Substitutions in a nanobody modelled against Ta1429

The target is UPF0159 protein Ta1429 from Thermoplasma acidophilum.

Target sequence: EKVRLIKYSNEREEMQKVLALLMYPFAEDASGIISRIKAMELSEASAILERIRDLRKNRRMKVGRPFEAVNYVFEVTTNYGAFRDLQRHRFLSIVRKPLTVSYGFDVPPIIAKMPDLSEEYAEAMKDAERVYRIIKERYGAWIAQYAVPFAYRYPVVFTTNLAEATYFIELRSTPQAHFDLRDIAIRMYNEIKSVHPSLAGIIKFV

Starting nanobody, numbered sequentially along the chain: QVQLVESGGALVQPGGSLRLSCAASGFTFSSYTMRWYRQAPGKEREWVAGIDGDSGLTYYEDSVEGRFTISRDDARNTVYLQMNSLKPEDTAVYYCTKDYYKGNQVYTSDYWGQGTQVTVSS

Predicted complex (target, then binder):
């Protein structure tokens, strides 16, 4: 899977935590706020988050530090070129695997829509795979990595928070974004929505 | 042990309807959010719909909203996906899924059952 959400936290508890952090600066009594938030129905909590969403008039208006409290672990399997661009964001990479031919390769969209070039591209990738296997057999896997084209994929596990994820998704989901990162951003958005439908509402400019 | 068994997939005409079932066992069904995913041949698996365990809130991927309805029957430990106005692009193997809970932390399963095949073609 190109984008896999590995780990998240219960949405109700995360919403309560975010709301508590949002309200704390305006309260004299922290226990009173915590009690009210714990008693709050999901629909009321969601309505408050929608009002916060509405205050964001454009994607340059960040979601705020309380949303840093919501954390996710993702595994992204993508080509090396796209991974280099991912590293420019403030994700924390936990684990990466060595370059190999085992995860297949990506075909850029401009090549994919040209059947003759797509076939030549695929044949070039298969030729590189053959060379990789020869070098790996004779000289080992670390040397064979030099024969792996940037189009080949490998998995990376990283952590992020909802504030950083919102920034990444809203920046990279536009039609003008690089095709690899746009696809990853949209898939990350859908994975967050699948487990945190109320909190995902803060991701407004997708 | 946790088991999730999908059924109800069939060959249907465009515009047709199907109802998928996912029978669950081995856990306290009523408190768990349940989700449907689908995977077309040669495509990445994608999320389709979800239903919250406690509130019953339903939510959908944009391309199926208005056409698909997720529901649950907690007495029978079953989640359903009613699919209306089916299109050829809905052709896929459909899976239901349940995550692992450890306190507040939730880990997604990397186990996928056989699923149920839905084919929409004339």
């Amino acid at each position: 899977e190109k984008v896999r959400l590995i780990k998240y936290s219960n949405e109700r508890e995360e919403m309560q935590k975010v709301l508590a952090l949002l309200m704390y600066p305006f309260a004299e009594d922290a226990s009173g706020i915590i009690s009210r938030i714990k008693a709050m129905e999901l629909s009321e909590a969601s309505a408050i988050l929608e009002r916060i969403r509405d205050l964001r008039k454009n994607r340059r208006m960040k979601v705020g530090r309380p949303f840093e409290a919501v954390n996710y672990v993702f595994e992204v399997t993508t080509n090396y070129g796209a991974f280099r661009d991912l590293q420019r964001h403030r994700f924390l990479s936990i684990v990466r695997k060595p370059l190999t031919v085992s995860y297949g390769f990506d075909v850029p969209p401009i090549i994919a829509k040209m059947p003759d070039l797509s076939e030549e591209y695929a044949e070039a990738m298969k030729d590189a795979e053959r060379v990789y296997r020869i070098i790996k057999e004779r000289y080992g896997a670390w040397i064979a990595q030099y024969a792996v084209p940037f189009a080949y994929r490998y998995p990376v596990v990283f952590t992020t928070n909802l504030a950083e994820a919102t920034y990444f998704i809203e920046l990279r989901s536009t039609p003008q974004a690089h095709f690899d990162l746009r696809d990853i951003a949209i898939r990350m958005y859908n994975e967050i929505k699948s487990v945190h439908p109320s909190l995902a509402g803060i991701i407004k400019f997708v | 042990q946790v088991q999730l068994v999908e059924s109800g997939g069939a060959l249907v005409q465009p515009g047709g309807s199907l109802r998928l079932s996912c029978a669950a066992s081995g856990f306290t069904f009523s408190s768990y959010t349940m989700r449907w995913y689908r995977q077309a041949p040669g495509k990445e698996r994608e999320w389709v719909a979800g239903i919250d365990g406690d509130s019953g809130l339903t939510y959908y991927e944009d391309s199926v909203e208005g056409r698909f309805t997720i529901s649950r029957d907690d007495a029978r430990n079953t989640v359903y996906l009613q699919m209306n106005s089916l299109k050829p692009e809905d052709t896929a193997v459909y899976y239901c899924t349940k995550d692992y809970y450890k306190g507040n932390q939730v880990y997604t399963s990397d186990y996928w059952g056989q699923g149920t095949q839905v084919t929409v073609s004339s």

All structures and outcomes described here are computational predictions, assessed at the binding interface, and none is measured.

Trial 1. The substitution p.Gln105Met alters a binder CDR3 residue that rests against target Lys7 and hydrogen-bonds to target Ser9. The variant is predicted to bind far less avidly than the starting sequence, which remains the working design. It cannot be placed reliably on the target. Methionine has a similar reach but lacks the amide, suggesting that this site needs a polar tip.

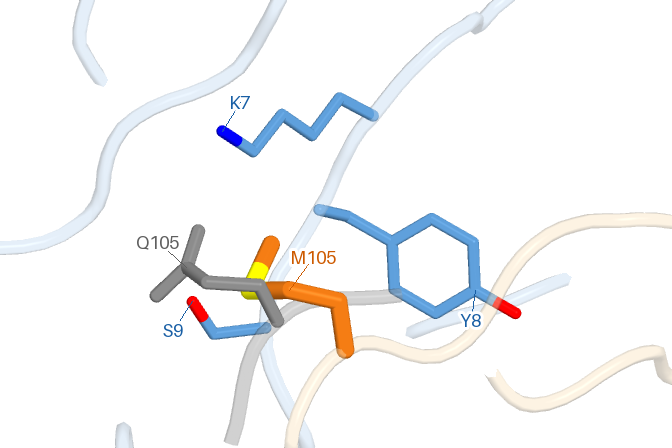
Binder substitution p.Gln105Met, with the old side chain in gray, the new one in orange, and target Lys7, Tyr8 and Ser9 in blue. Dashes in these pictures mark polar contacts in a single prediction; some don't hold up in repeat predictions, and the text doesn't count them.

Trial 2. The substitution p.Gln105Glu puts an acid in place of the same glutamine, which contacts target Lys7 and Ser9. Computed scoring places the variant above the working design, and it is carried forward. Binder Glu105 gives up the hydrogen bond to Ser9 but stays against Lys7 and forms a salt bridge with it. Adding a complementary charge with little change in shape probably accounts for the gain.

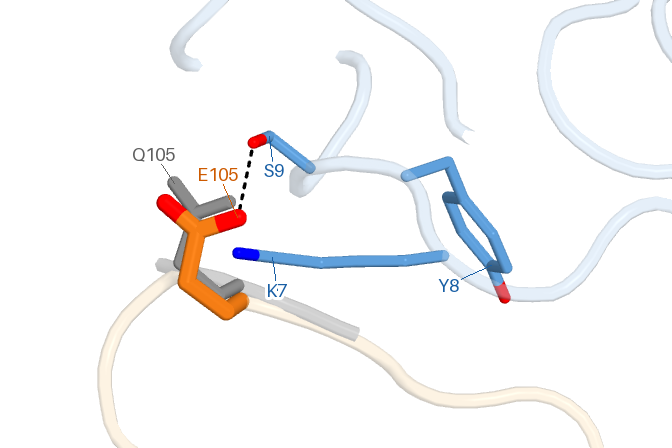
Binder substitution p.Gln105Glu, with target Lys7, Tyr8 and Ser9.

Trial 3. In binder CDR1, p.Arg35Lys replaces an arginine that lies against target Ser194 and hydrogen-bonds to it. Introducing lysine is expected to lower binding sharply, so arginine stays. No dependable binding geometry emerges. Since both residues are positive, the longer reach of arginine and its broad, hydrogen-bonding guanidinium group may be what matters.

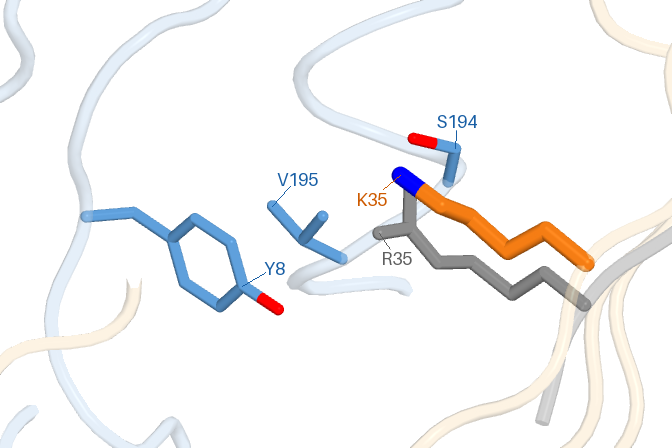
Binder substitution p.Arg35Lys, with target Tyr8, Ser194 and Val195.

Trial 4. The substitution p.Ser109Phe enlarges a binder CDR3 residue that has no consistent contact with the target. Predicted binding trails far behind that of the working design, which is kept. The variant's position on the target is uncertain, and the contacts do not explain the loss. A bulky ring might crowd the interface or distort the loop.

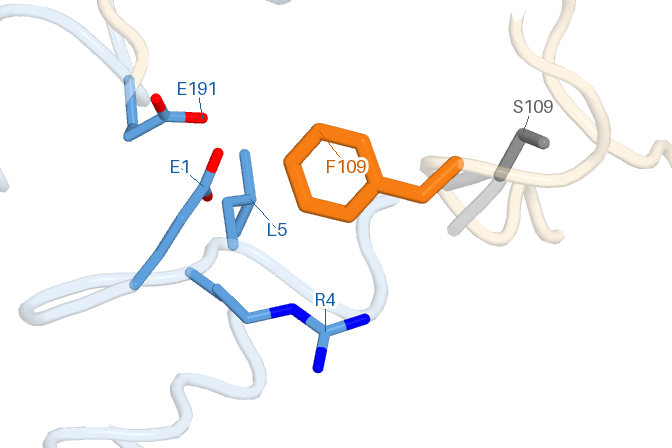
Binder substitution p.Ser109Phe, with target Glu1, Arg4, Leu5 and Glu191.

Trial 5. The substitution p.Tyr107Asn changes a binder CDR3 tyrosine that leans on target Lys7. The prediction marks it as a heavy loss for binding, and tyrosine is retained. The modelled complex is too uncertain to assign new contacts. An aromatic ring can cover the hydrocarbon stem of a lysine, which the small, polar asparagine probably cannot do.

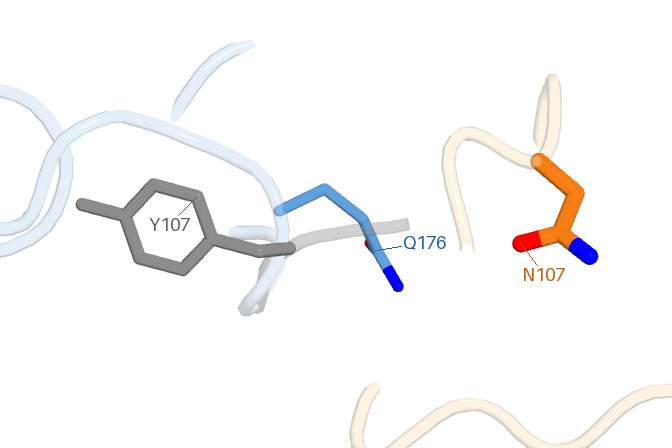
Binder substitution p.Tyr107Asn, with the previous binder overlaid on the new pose and target Gln176 drawn.

Trial 6. The substitutions p.Asn104His and p.Asp110Glu are made together in CDR3. Binder Asn104 shares a backbone hydrogen bond with target Asn10 and both touches and hydrogen-bonds to target Glu13, while binder Asp110 only grazes target Arg4. The variant is modelled to bind much less tightly than the working design, and neither substitution is kept. It has no well-defined placement. Disturbed contacts near target Glu13 are a possible cause, but the effects of the two substitutions cannot be separated.

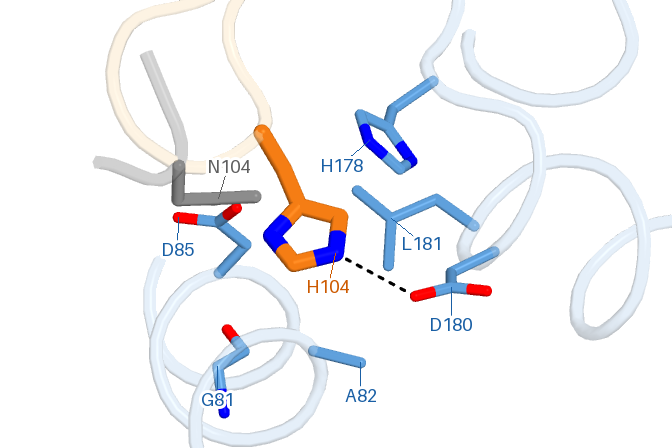
Binder substitution p.Asn104His, with the previous binder overlaid on the new pose and target residues including Asp85, His178 and Asp180.

Trial 7. This trial pairs p.Tyr59Ser in CDR2 with p.Val106Ile in CDR3. Binder Tyr59 sits against target Pro197, and binder Val106 lies on target Tyr8, with a hydrogen bond joining their backbones. The variant is predicted to bind more avidly than the working design and takes its place. Binder Ser59 hydrogen-bonds to the backbone of target Lys193, while binder Ile106 keeps the Tyr8 contacts and extends over target Ser9 and Asn10. Elsewhere, binder Arg35 gains a salt bridge with target Glu191 and contact with target Val195, and binder Tyr37 also meets Glu191. Binder Asn104 loses its backbone bond to target Asn10. The nanobody may be settling closer to the target helix, although neither substitution can be credited alone.

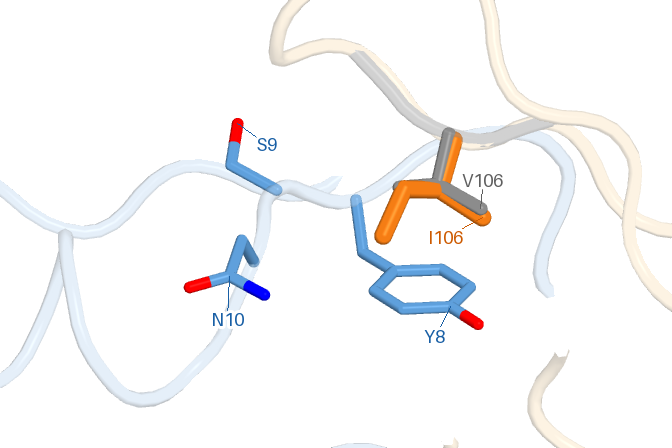
Binder substitution p.Val106Ile, with target Tyr8, Ser9 and Asn10.

Trial 8. In binder CDR2, p.Asp52Ser replaces an aspartate that lies near the like charge of target Glu11. Computed scoring places the variant about level with the working design, which stays unchanged. Binder Ser52 finds no lasting partner. Binder Ser59 and Tyr107 gain packing against target Lys193 and Ile6, respectively, while binder Tyr37 loses its packing against target Glu191 and binder Glu44 releases target Lys2. Removing the charge appears insufficient by itself, or its benefit is offset by these shifts.

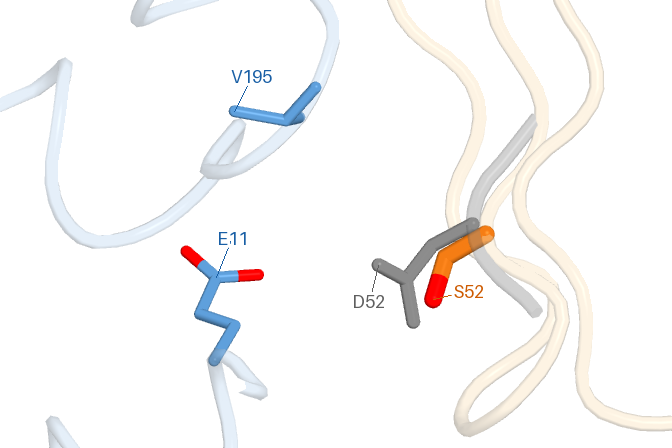
Binder substitution p.Asp52Ser, with target Glu11 and Val195.

Trial 9. The substitution p.Thr33Glu alters a binder CDR1 threonine that lightly brushes target Tyr8 and Ser194. Introducing glutamate is expected to lower binding greatly, and it is not adopted. The prediction yields no trustworthy arrangement of the two proteins. A longer, charged side chain may be hard to accommodate beside these uncharged target residues.

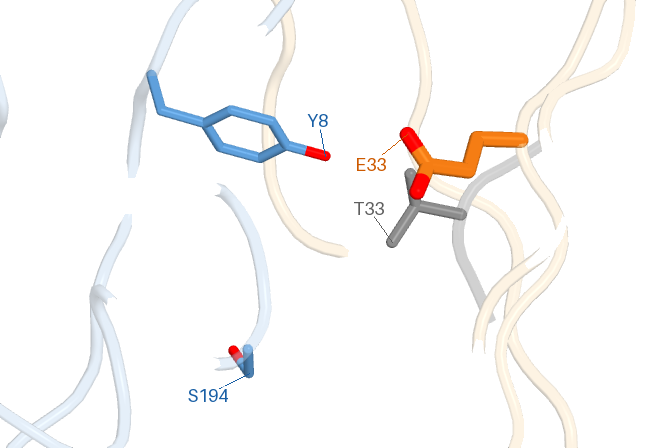
Binder substitution p.Thr33Glu, with target Tyr8 and Ser194.

Trial 10. Here p.Thr33Val is combined with p.Ser59Tyr. Binder Thr33 makes only marginal contact with target Tyr8 and Ser194, and binder Ser59 hydrogen-bonds to the backbone of target Lys193. Modelled binding falls far short of that of the working design, so both substitutions are dropped. New contacts cannot be assigned with confidence. The loss of the threonine hydroxyl, the return of a large ring at position 59, or both could be responsible.

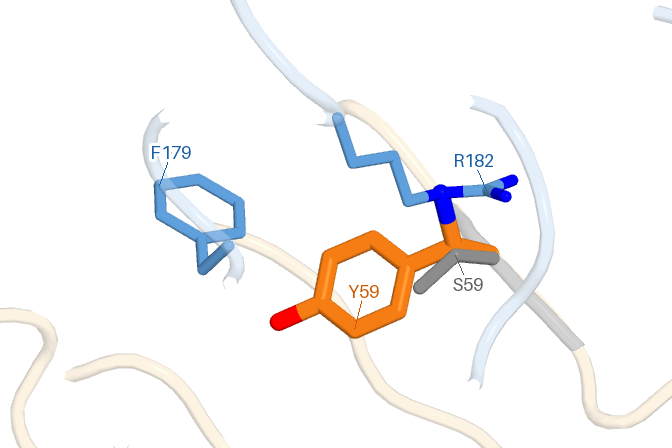
Binder substitution p.Ser59Tyr, with the previous binder overlaid on the new pose and target Phe179 and Arg182 drawn.

Trial 11. The substitution p.Asp110Tyr replaces the binder CDR3 aspartate that skims target Arg4. It rates as a major setback for predicted binding, and aspartate remains. The variant's docking is unresolved, and so faint an original contact does not readily explain the result. The aspartate may support the loop's shape or provide a useful charge near Arg4, or tyrosine may simply be too large.

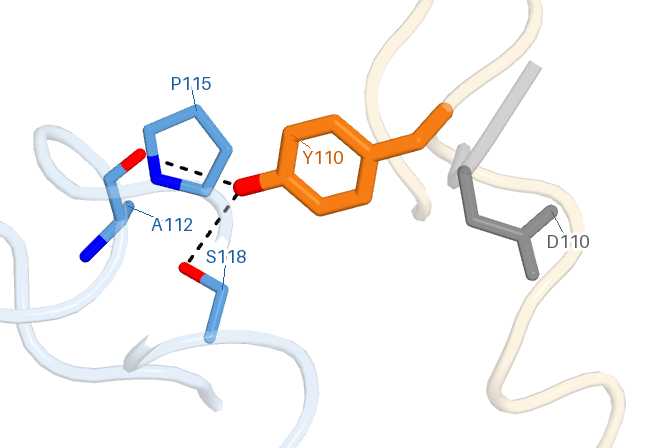
Binder substitution p.Asp110Tyr, with the previous binder overlaid on the new pose and target Ala112, Pro115 and Ser118 drawn.

Trial 12. The substitution p.Asp52Thr again changes the binder aspartate near target Glu11. This variant is computed to bind more tightly than the working design and is carried forward. Binder Thr52 nestles against target Pro197 and binder Ser59 gains packing against target Lys193, while binder Glu44 loses its hydrogen bond to the backbone of target Lys2. Serine removes the same charge without a clear benefit, so the gain probably comes from threonine's extra methyl group and the contact with the proline.

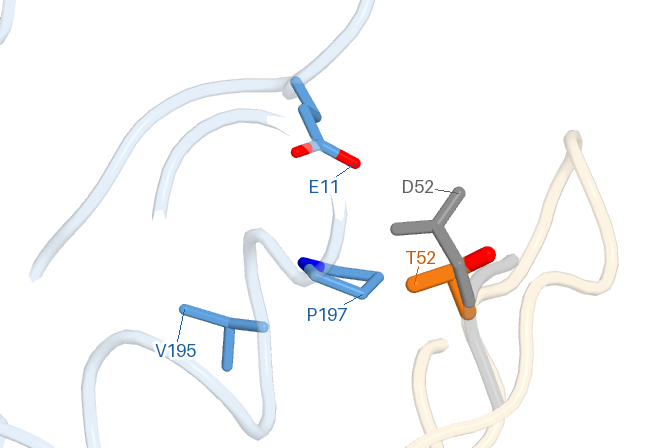
Binder substitution p.Asp52Thr, with target Glu11, Val195 and Pro197.

Trial 13. The substitutions p.Arg35Asn and p.Thr52Phe are made together. Binder Arg35 forms a salt bridge with target Glu191, hydrogen-bonds to target Ser194 and lies along both Ser194 and Val195, while binder Thr52 touches target Pro197. The variant is predicted to bind far less avidly than the working design and is set aside. No reliable complex is obtained. Asparagine lacks the charge and reach of arginine, and phenylalanine may overfill the space beside the proline, but their shares in the loss are unknown.

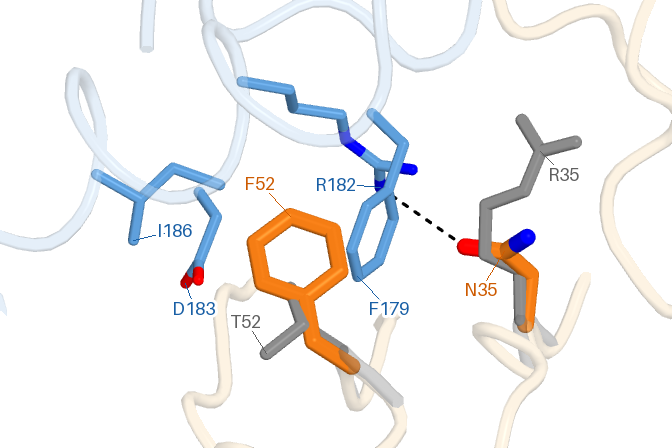
Binder substitutions p.Thr52Phe and p.Arg35Asn, with the previous binder overlaid on the new pose and target Phe179, Arg182, Asp183 and Ile186 drawn.

Trial 14. The substitution p.Glu105Ser shortens the binder residue that lies against target Lys7 and forms a salt bridge with it. Computed scoring places the variant far below the working design, which keeps its glutamate. The binding mode is left undetermined. Together with the glutamine and methionine variants, this suggests that the position needs both length and polarity, preferably with a negative charge.

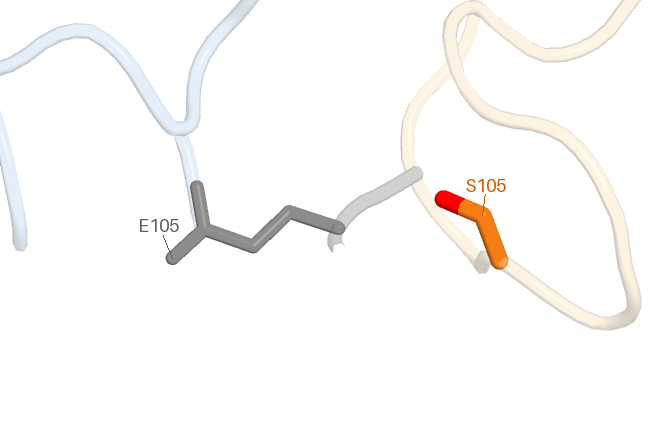
Binder substitution p.Glu105Ser, with the previous binder overlaid on the new pose and no target residue near enough to draw.

The highest-ranked design is that of trial 12, which carries p.Asp52Thr, p.Tyr59Ser, p.Gln105Glu and p.Val106Ile. Its predicted binding is far better than that of the starting nanobody, and its interface is modelled with confidence.

Final sequence: QVQLVESGGALVQPGGSLRLSCAASGFTFSSYTMRWYRQAPGKEREWVAGITGDSGLTSYEDSVEGRFTISRDDARNTVYLQMNSLKPEDTAVYYCTKDYYKGNEIYTSDYWGQGTQVTVSS

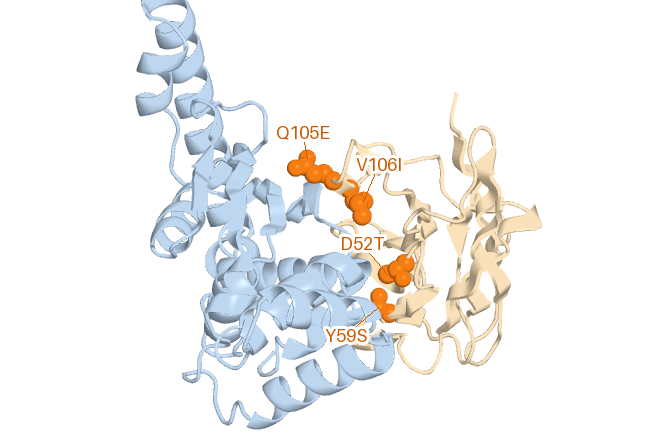
The final complex, with the target in pale blue, the binder in pale orange, and side chains that differ from the start as orange spheres.

The predictions favor a binder that engages both the target strand from Leu5 to Tyr8 and the helical surface from Arg187 to Pro197. Along the strand, binder Ile106 and Thr108 pair their backbones with target Tyr8 and Ile6, respectively, and binder Asp99 hydrogen-bonds to Tyr8. Target Lys7 is best matched by a long acidic side chain at binder position 105 and an aromatic ring at 107.

On the helical surface, the predictions favor arginine at binder position 35, reaching target Glu191, Ser194 and Val195, and a compact, uncharged threonine at 52 against target Pro197. A small hydroxyl side chain at binder position 59 is favored together with the hydrophobic isoleucine at 106. The binder framework also contributes, although no trial varies it: Tyr37 hydrogen-bonds to target Glu191, Trp47 covers target Asn190, Lys193 and Ser194, and Arg45 and Asp62 form salt bridges with target Glu1 and Lys193, respectively.

The predictions disfavor lysine at binder position 35, methionine or serine at 105, and asparagine at 107. They also argue against treating lightly engaged positions as free space, since glutamate at 33, phenylalanine at 109 and tyrosine at 110 each bring a large computed loss of binding.